# A minibinder against catechol 2,3-dioxygenase

The target was a catechol 2,3-dioxygenase from Actinomycetes.

Target sequence: MNADRVNADRVNAEPMSGEPMSAEQRNGAGMRLHHVQVSCPPGGEDPARAFYGGVLGLPEVDKPPALAARGGAWFRSADGQVEVHVGVEADFAPARKAHPAFCVDDIDELAARAASAGFQVSWDELFPGYRRFHTADGNGNRVEILTPVR

The site combined helices and loops, with small residues and exposed backbone lying beside charged side chains. A 91-residue minibinder faced it mainly through its strands.

Starting design: MDIIIYVTLFRARKSGGNSPEWEWRLNILPARKKDGESKPDDSKTLFFDDDQVEKLSDEEILKIAKDALKELGFKVKYSEKVNTIKIPVKE

Predicted structure:
Amino acid sequence: MNADRVNADRVNAEPMSGEPMSAEQRNGAGMRLHHVQVSCPPGGEDPARAFYGGVLGLPEVDKPPALAARGGAWFRSADGQVEVHVGVEADFAPARKAHPAFCVDDIDELAARAASAGFQVSWDELFPGYRRFHTADGNGNRVEILTPVR
Amino acid sequence: MDIIIYVTLFRARKSGGNSPEWEWRLNILPARKKDGESKPDDSKTLFFDDDQVEKLSDEEILKIAKDALKELGFKVKYSEKVNTIKIPVKE
């Protein structure tokens, strides 16, 4: 179900001439998230693979050749909707608060999978309208997993 | 005792950092439900190349996972989802 809020007159702009824009091209802000970047220490690519691949199920993809020598690893979902770039930082330390959040369809299955793989699962009820837990990736970066409550 | 098995199949570079070679990893994570939560137990990872994964169905992958756990002595009775993610081969 979608609670449309389109009766506001701010959508009164006339379409531009030529080819009509798709609904995705007119998504309110005119933008969408392409990827999130997180960091790892030198050699932290394998711990990242264990989490982003092994727990989140995001396949690793090739980096552009010009960037491949920098190390790190890129992960992209099969439908292209989720993309994570892991970059190498020589003096890496995980941020205390900064983190990505992933909205998922079956949060209970993901929590069980994360726990079975040895990753933390810290539930809270502090975000009205959502069920969520926090975890950390294989390099200690904070990660939030959530789903809307219906 | 019945065991819940979580299975993830994902593509990653072979271990060792920036290996030029790719593999598929099948993570097989058996867990017992204790105190209302799943708890980790022994795990197993199996490795496949692209050609092998291309020819496997989700049902076949699940059978491979079950057979691997039976070799370890687990009595397996579960309901499972196989998280199979295949990236198209880049031309």
């Amino acid at each position: 179900m979608n609670a449309d809020r389109v009766n506001a007159d701010r959508v009164n702009a006339e379409p531009m001439s030529g080819e009509p824009m798709s609904a995705e091209q007119r998504n309110g802000a005119g933008m969408r998230l392409h990827h999130v970047q997180v960091s790892c220490p030198p050699g932290g690519e394998d711990p990242a693979r264990a989490f982003y691949g092994g727990v989140l199920g995001l396949p690793e993809v090739d980096k552009p050749p010009a960037l491949a020598a920098r190390g790190g690893a890129w992960f992209r979902s099969a439908d292209g909707q989720v993309e994570v770039h892991v970059g190498v930082e020589a003096d890496f330390a995980p941020a205390r608060k900064a983190h990505p959040a992933f909205c998922v369809d079956d949060i209970d299955e993901l929590a069980a999978r994360a726990a079975s793989a040895g990753f933390q699962v810290s539930w809270d009820e502090l975000f009205p309208g959502y069920r969520r837990f926090h975890t950390a990736d294989g390099n200690g970066n904070r990660v939030e997993i959530l789903t809307p409550v219906r | 005792m019945d065991i819940i098995i979580y299975v993830t199949l994902f593509r990653a570079r072979k271990s060792g950092g920036n290996s030029p070679e790719w593999e598929w990893r099948l993570n097989i994570l058996p867990a017992r439900k204790k105190d209302g939560e799943s708890k980790p137990d022994d795990s197993k990872t199996l490795f496949f190349d692209d050609d092998q994964v291309e020819k496997l169905s989700d049902e076949e992958i699940l059978k491979i996972a079950k057979d691997a756990l039976k070799e370890l002595g687990f009595k397996v009775k579960y309901s499972e989802k196989v998280n199979t993610i295949k990236i198209p081969v880049k031309e």

On the binder's first strand, Y6 lay against target A112 and R113, F10 covered target G53 and G54, and R13 formed salt bridges with target E60 and D62. On its second strand, W22 rested on target E60, V61 and D62, and L29 met target A117.

All structures and binding outcomes here were predicted by computer, not measured. Each mutant carried several replacements in the binder and was compared with the parent, meaning the best design up to that point.

## F10->R + S15->N + A31->L

This mutant scored far below the parent, and no reliable complex emerged. Glycines expose flat backbone that suits an aromatic ring, so putting a flexible, charged arginine over target G53 and G54 may have been costly. Binder S15 and A31 had only grazed the target, but their replacements could also have contributed.

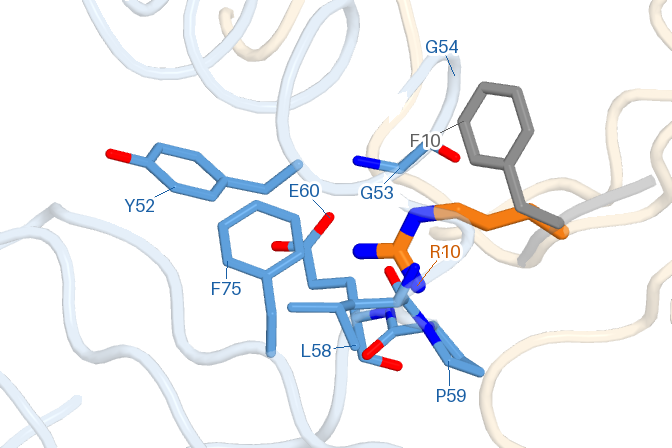
F10->R overlaid on the parent's pose near target G53 and G54, with the old side chain gray, the new one orange and target residues blue. Each close-up shows one of several predicted models, with close polar atoms joined by dashes; the text goes by what most predictions agree on, which may be fewer bonds.

## F10->Y + R25->D

Predicted binding was far worse, with no dependable placement. Tyrosine kept the ring but added a hydroxyl, which is costly to bury without a partner. Binder R25 had been loosely near target D46 and R49, where aspartate might have been repelled by D46. Either replacement could explain the loss.

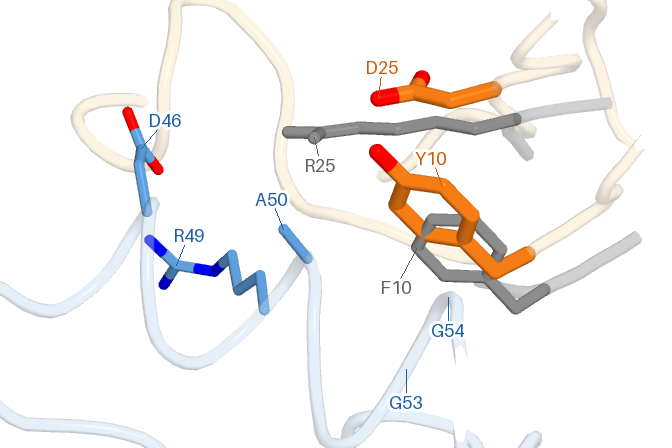
F10->Y and R25->D with target D46, R49, G53 and G54.

## A12->G + L29->K + K90->R

A much weaker binder was expected, and its position was uncertain. Glycine removed the methyl group that had touched target R49 and may have loosened the strand. Lysine brought a charge to where leucine had met the nonpolar target A117. Binder K90 had held no steady contact.

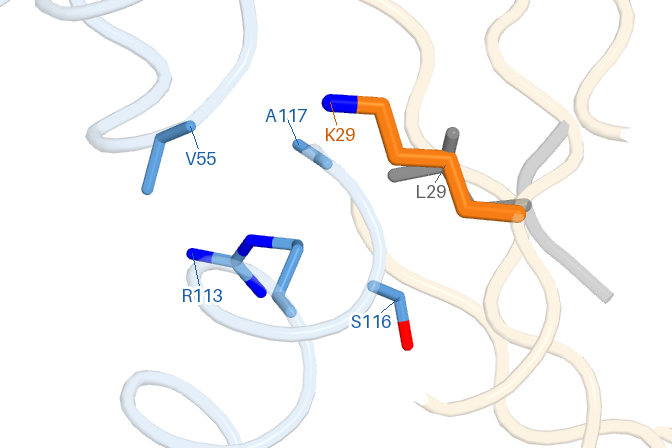
L29->K superimposed on the parent's pose beside target S116 and A117.

## L29->A + K81->L

The pair scored far below the parent and gave no trustworthy pose. Binder K81 lay in a loop without a lasting target contact, making the shortened side chain at 29 the likelier cause. Alanine was nonpolar like leucine, but perhaps too short to reach target A117.

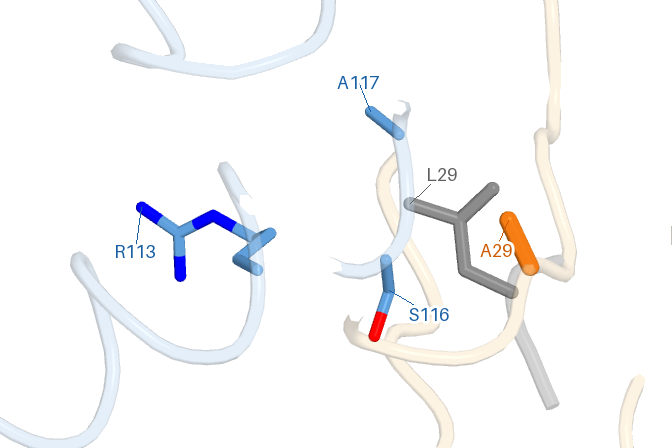
L29->A placed on the parent's pose near target R113, S116 and A117.

## F10->N + N27->S

These replacements were predicted to bind far worse, leaving the complex unresolved. The small, polar asparagine probably could not cover target G53 and G54 as the ring had. Binder N27, on the second strand, had brushed the same G54, so both changes thinned the binder over one patch.

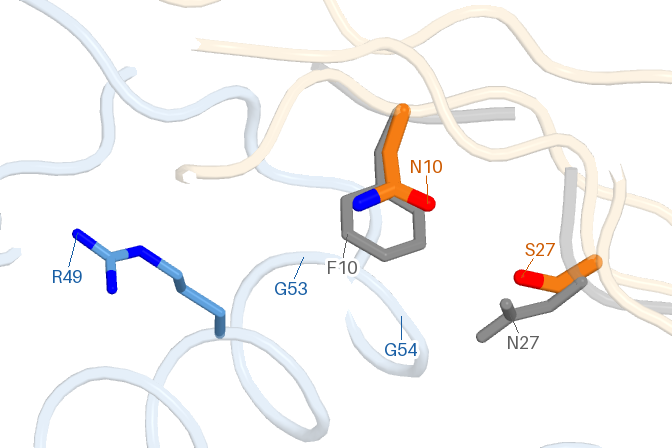
F10->N and N27->S overlaid on the parent's pose at target G53 and G54.

## T8->R + F10->V + K86->R

The mutant scored well below the parent and could not be placed reliably. Binder T8 had hydrogen-bonded to the backbone of target G54, where arginine may have been too bulky. Valine offered less surface than phenylalanine to the glycine pair. Binder K86 had no stable partner on the target.

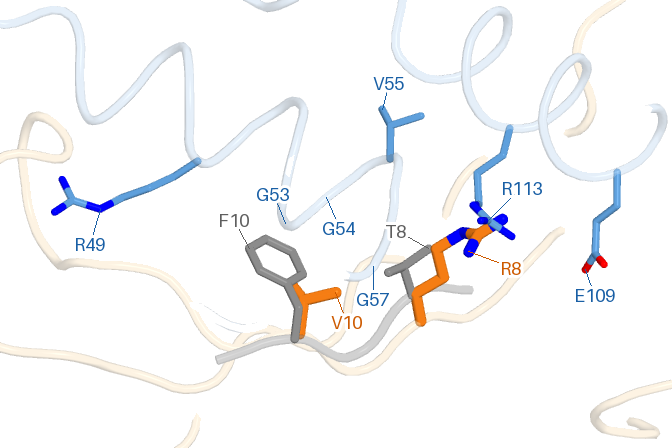
T8->R and F10->V on the parent's pose, with target G53, G54 and R113.

## Y6->F + S38->I

This mutant was predicted to bind better and became the parent. Binder F6 kept tyrosine's contacts with target A112 and R113 and added E109 and S116. On the third strand, S38 had only skimmed target A115 and S116, whereas I38 packed against A112 and A115. Both replacements removed a hydroxyl, plausibly suiting this alanine-bearing helix, although their contributions were not separated.

The pose also shifted. Binder R25 gained a salt bridge with target D46 while approaching the like-charged R49, and binder A31 settled against target S116. Binder G16 lost its backbone hydrogen bond to target D46.

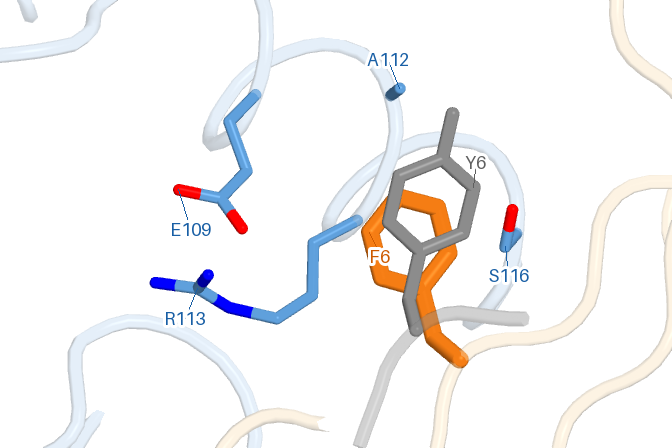
Y6->F among target E109, A112, R113 and S116.

## F10->I + R11->I + G17->D

Against the new parent, this was expected to be a far weaker binder, and no clear pose was found. Isoleucine removed the flat ring over the target glycines, while binder R11 had only lightly touched target P59 and E60. The backbone of binder G17 had hydrogen-bonded to target R49; aspartate might have strained that loop or been repelled by target E45 and D46.

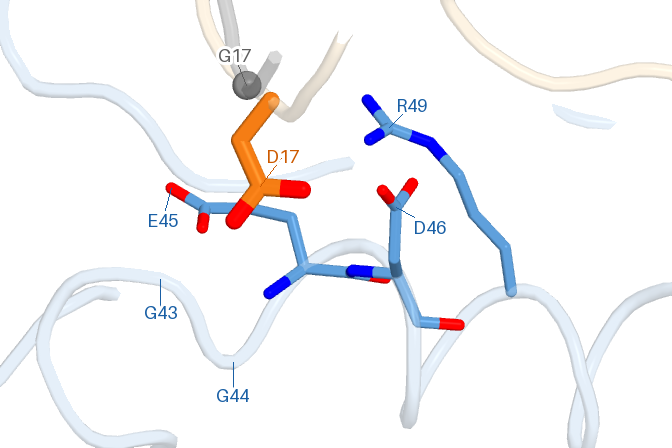
G17->D superimposed on the parent's pose near target E45, D46 and R49.

## F10->D + P30->L + I38->V

The combination scored far below the parent, without a credible complex. Aspartate at 10 would have brought a charge against target G53 and G54, which lack side chains to balance it. Valine may have reached target A112 and A115 less well. Binder P30 had scarcely touched target S116, but might have shaped the second strand.

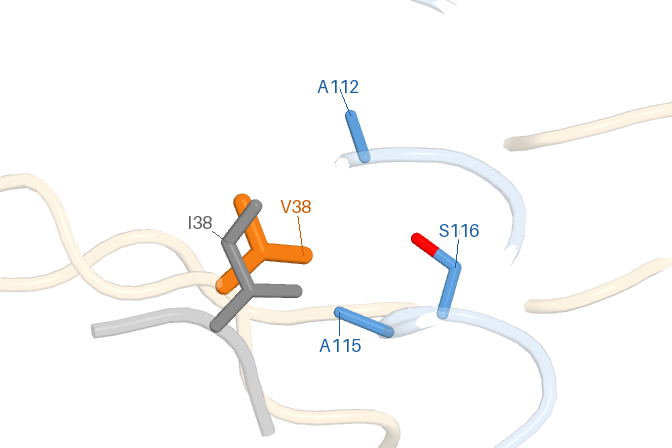
I38->V placed on the parent's pose beside target A112, A115 and S116.

## F10->L + R13->E

Binding was predicted to be much worse, and the arrangement was uncertain. Binder R13 had packed against target E60, hydrogen-bonded to it through the backbone, and formed a salt bridge with D62. Glutamate was probably repelled by these acids. That charge reversal made the effect of leucine at 10 impossible to judge separately.

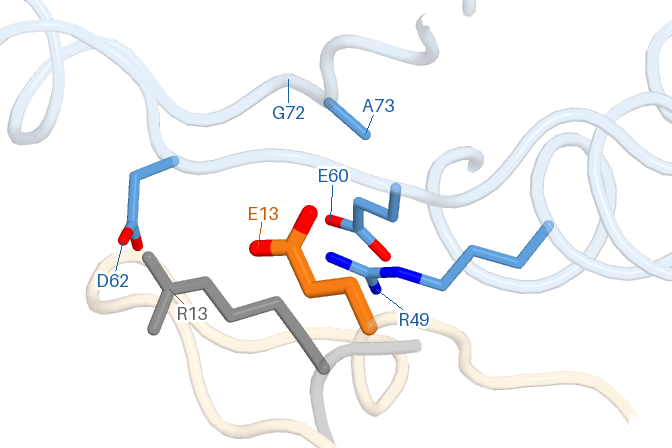
R13->E overlaid on the parent's pose near target E60 and D62.

## F6->Y + R11->K

This mutant scored far below the parent and lacked a reliable pose. Tyrosine restored a hydroxyl where F6 had lain on target E109, A112, R113 and S116, while lysine preserved the charge of a marginal contact. The contacts did not explain so large a loss, especially since the starting design had accommodated tyrosine.

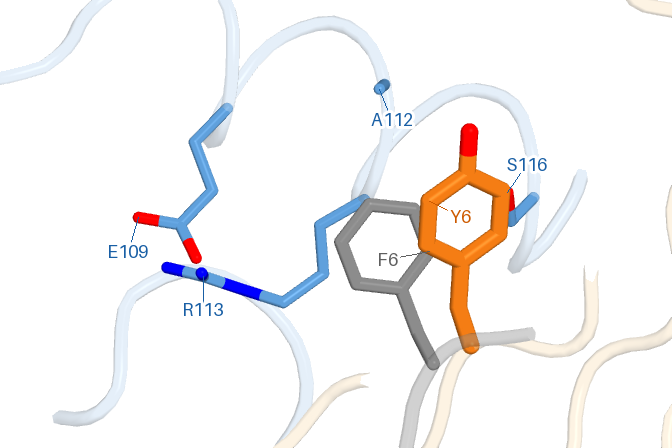
F6->Y on the parent's pose, with target E109, A112, R113 and S116.

## T8->E + R13->M

A far weaker binder was predicted, with no settled placement. Methionine kept a long side chain at 13 but could not form the salt bridge to target D62, suggesting that charge mattered there. Binder T8 had rested against target R113. Glutamate might have paired with that arginine, but any such benefit was insufficient.

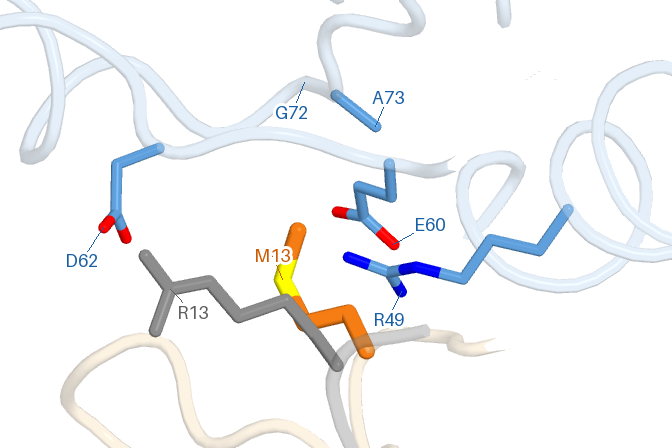
R13->M superimposed on the parent's pose beside target R49, E60 and D62.

## F6->L + P40->D

The pair was predicted to bind far worse, and its interface could not be defined. Leucine may have been too small to span the target helix from E109 to S116 as the ring had. Binder P40 had lightly met target A115, S116 and G118, none of which offered aspartate a positive partner.

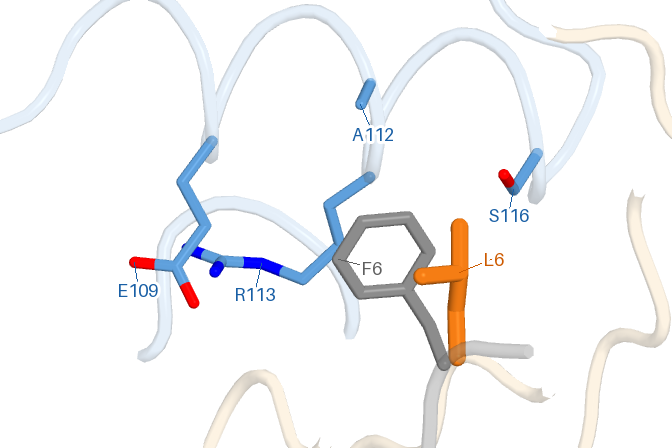
F6->L overlaid on the parent's pose at target E109, A112, R113 and S116.

## A31->S + I85->T

This mutant scored about level with the parent and was not carried forward. Binder S31 retained the packing against target S116 and added a hydrogen bond, and binder P40 also closed onto S116. On the fifth strand, T85 lost isoleucine's contact with target R113, and binder I87 left target G57. Gains and losses may have cancelled, or each may have mattered little.

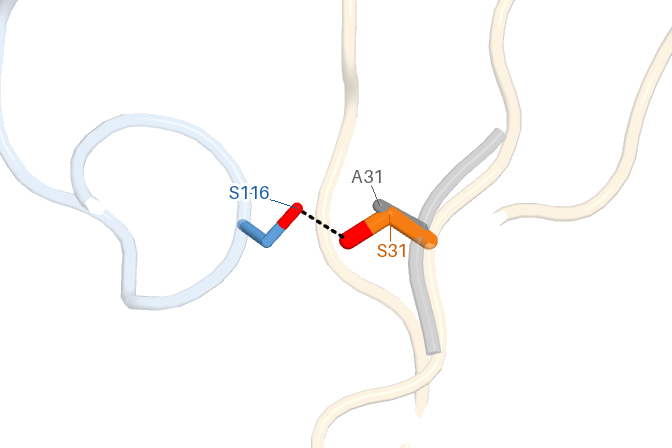
A31->S next to target S116.

## A12->K + G16->Y + A31->H

These replacements scored far below the parent and yielded no dependable complex. Each enlarged a small residue close to the target. Lysine at 12 could have been repelled by target R49, on which alanine had rested, while tyrosine and histidine might have crowded target D46 and S116, respectively.

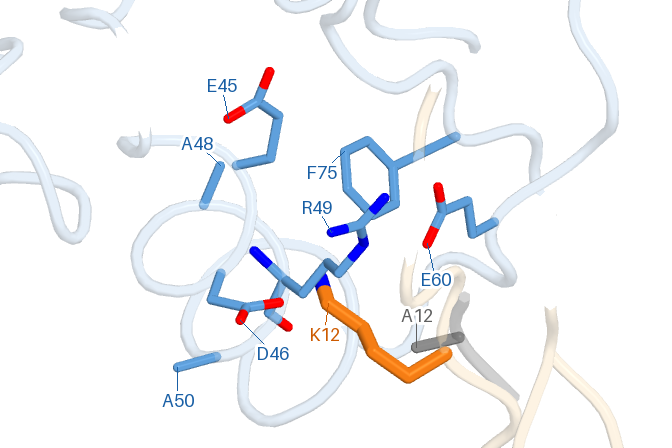
A12->K placed on the parent's pose near target D46, R49 and E60.

## W22->N + I38->R

The mutant was expected to be a much weaker binder, and its pose remained doubtful. Asparagine probably could not match the broad coverage that tryptophan had given target E60, V61 and D62. Arginine put length and charge where isoleucine had met target A112 and A115, so both ends of the interface were altered.

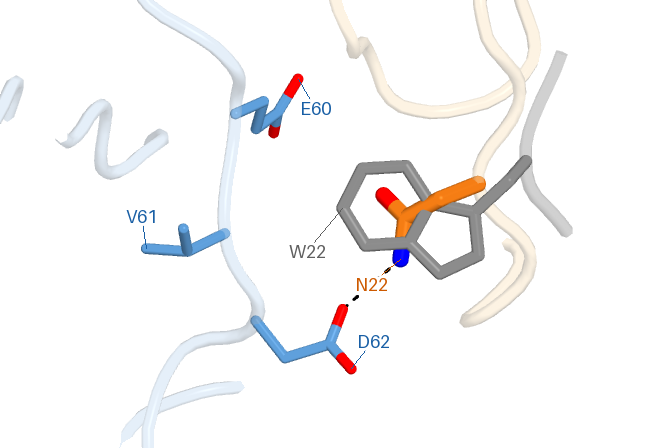
W22->N with target E60, V61 and D62.

## F6->Y + I38->P + D42->E

Predicted binding was far worse, although a pose was retained. Binder Y6 lost the contact with target S116, and P38 touched A112 but no longer A115. Proline may also have distorted the third strand. Loop position 42 made no steady contact before or after.

Binder A31, I85 and I87 lost their packing against target S116, R113 and G57, respectively. Binder K81 gained a salt bridge with target D106 and contact with E109, apparently too little to compensate.

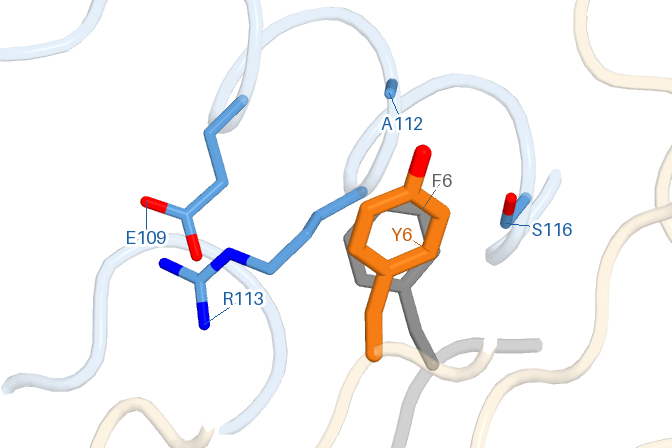
F6->Y among target E109, A112, R113 and S116.

## T8->V + R13->K + N18->G

This mutant scored above the parent and replaced it. Valine, similar in shape to threonine but nonpolar, packed against target G54 instead of R113. Binder K13 preserved the backbone hydrogen bond and packing with target E60 and the salt bridge with D62, and also packed against D62. Glycine at 18 gave up only faint contacts with target A68, A69 and G71.

Binder L29 additionally reached target S116, and binder P40 reached target G118. A closer fit with charge pairing intact was a plausible explanation, though no single replacement could be credited.

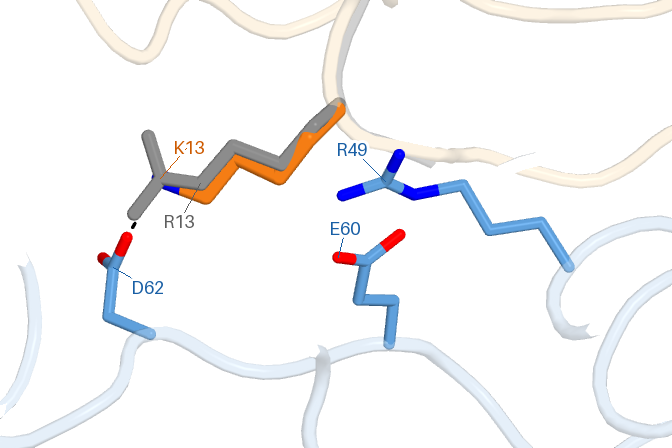
R13->K beside target R49, E60 and D62.

## The final design

The best design carried Y6->F + T8->V + R13->K + N18->G + S38->I. It was predicted to bind far better than the starting design, with a confidently modelled interface.

Final sequence: MDIIIFVVLFRAKKSGGGSPEWEWRLNILPARKKDGEIKPDDSKTLFFDDDQVEKLSDEEILKIAKDALKELGFKVKYSEKVNTIKIPVKE

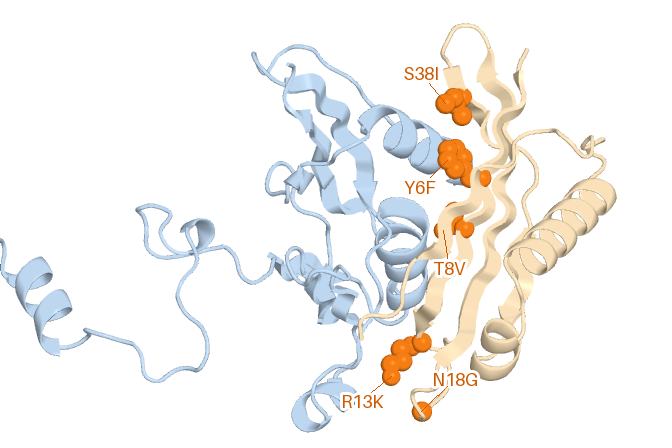
The whole final complex, with the target pale blue, the binder pale orange and side chains that differ from the start as orange spheres.

## What this target wants from a binder

The predictions favored nonpolar packing along the target helix from E109 to A117, supplied by binder F6, L29 and I38, with a small residue at 31. Over target G53 and G54 they favored binder F10, flanked by a compact, uncharged V8. Every mutant lacking F10 scored far below its parent, although each carried other replacements too.

At the acidic target loop containing E60 and D62, the favored binder had a positive side chain at 13 and the broad ring of W22. Binder A12 fitted against target R49, while binder S15 and R25 supplied a hydrogen bond and a salt bridge to target D46.

With the caution that replacements were always combined, the predictions argued against removing these aromatic rings, placing charges on the nonpolar patches, adding bulk at binder positions 12 and 31, or losing the positive charge at 13.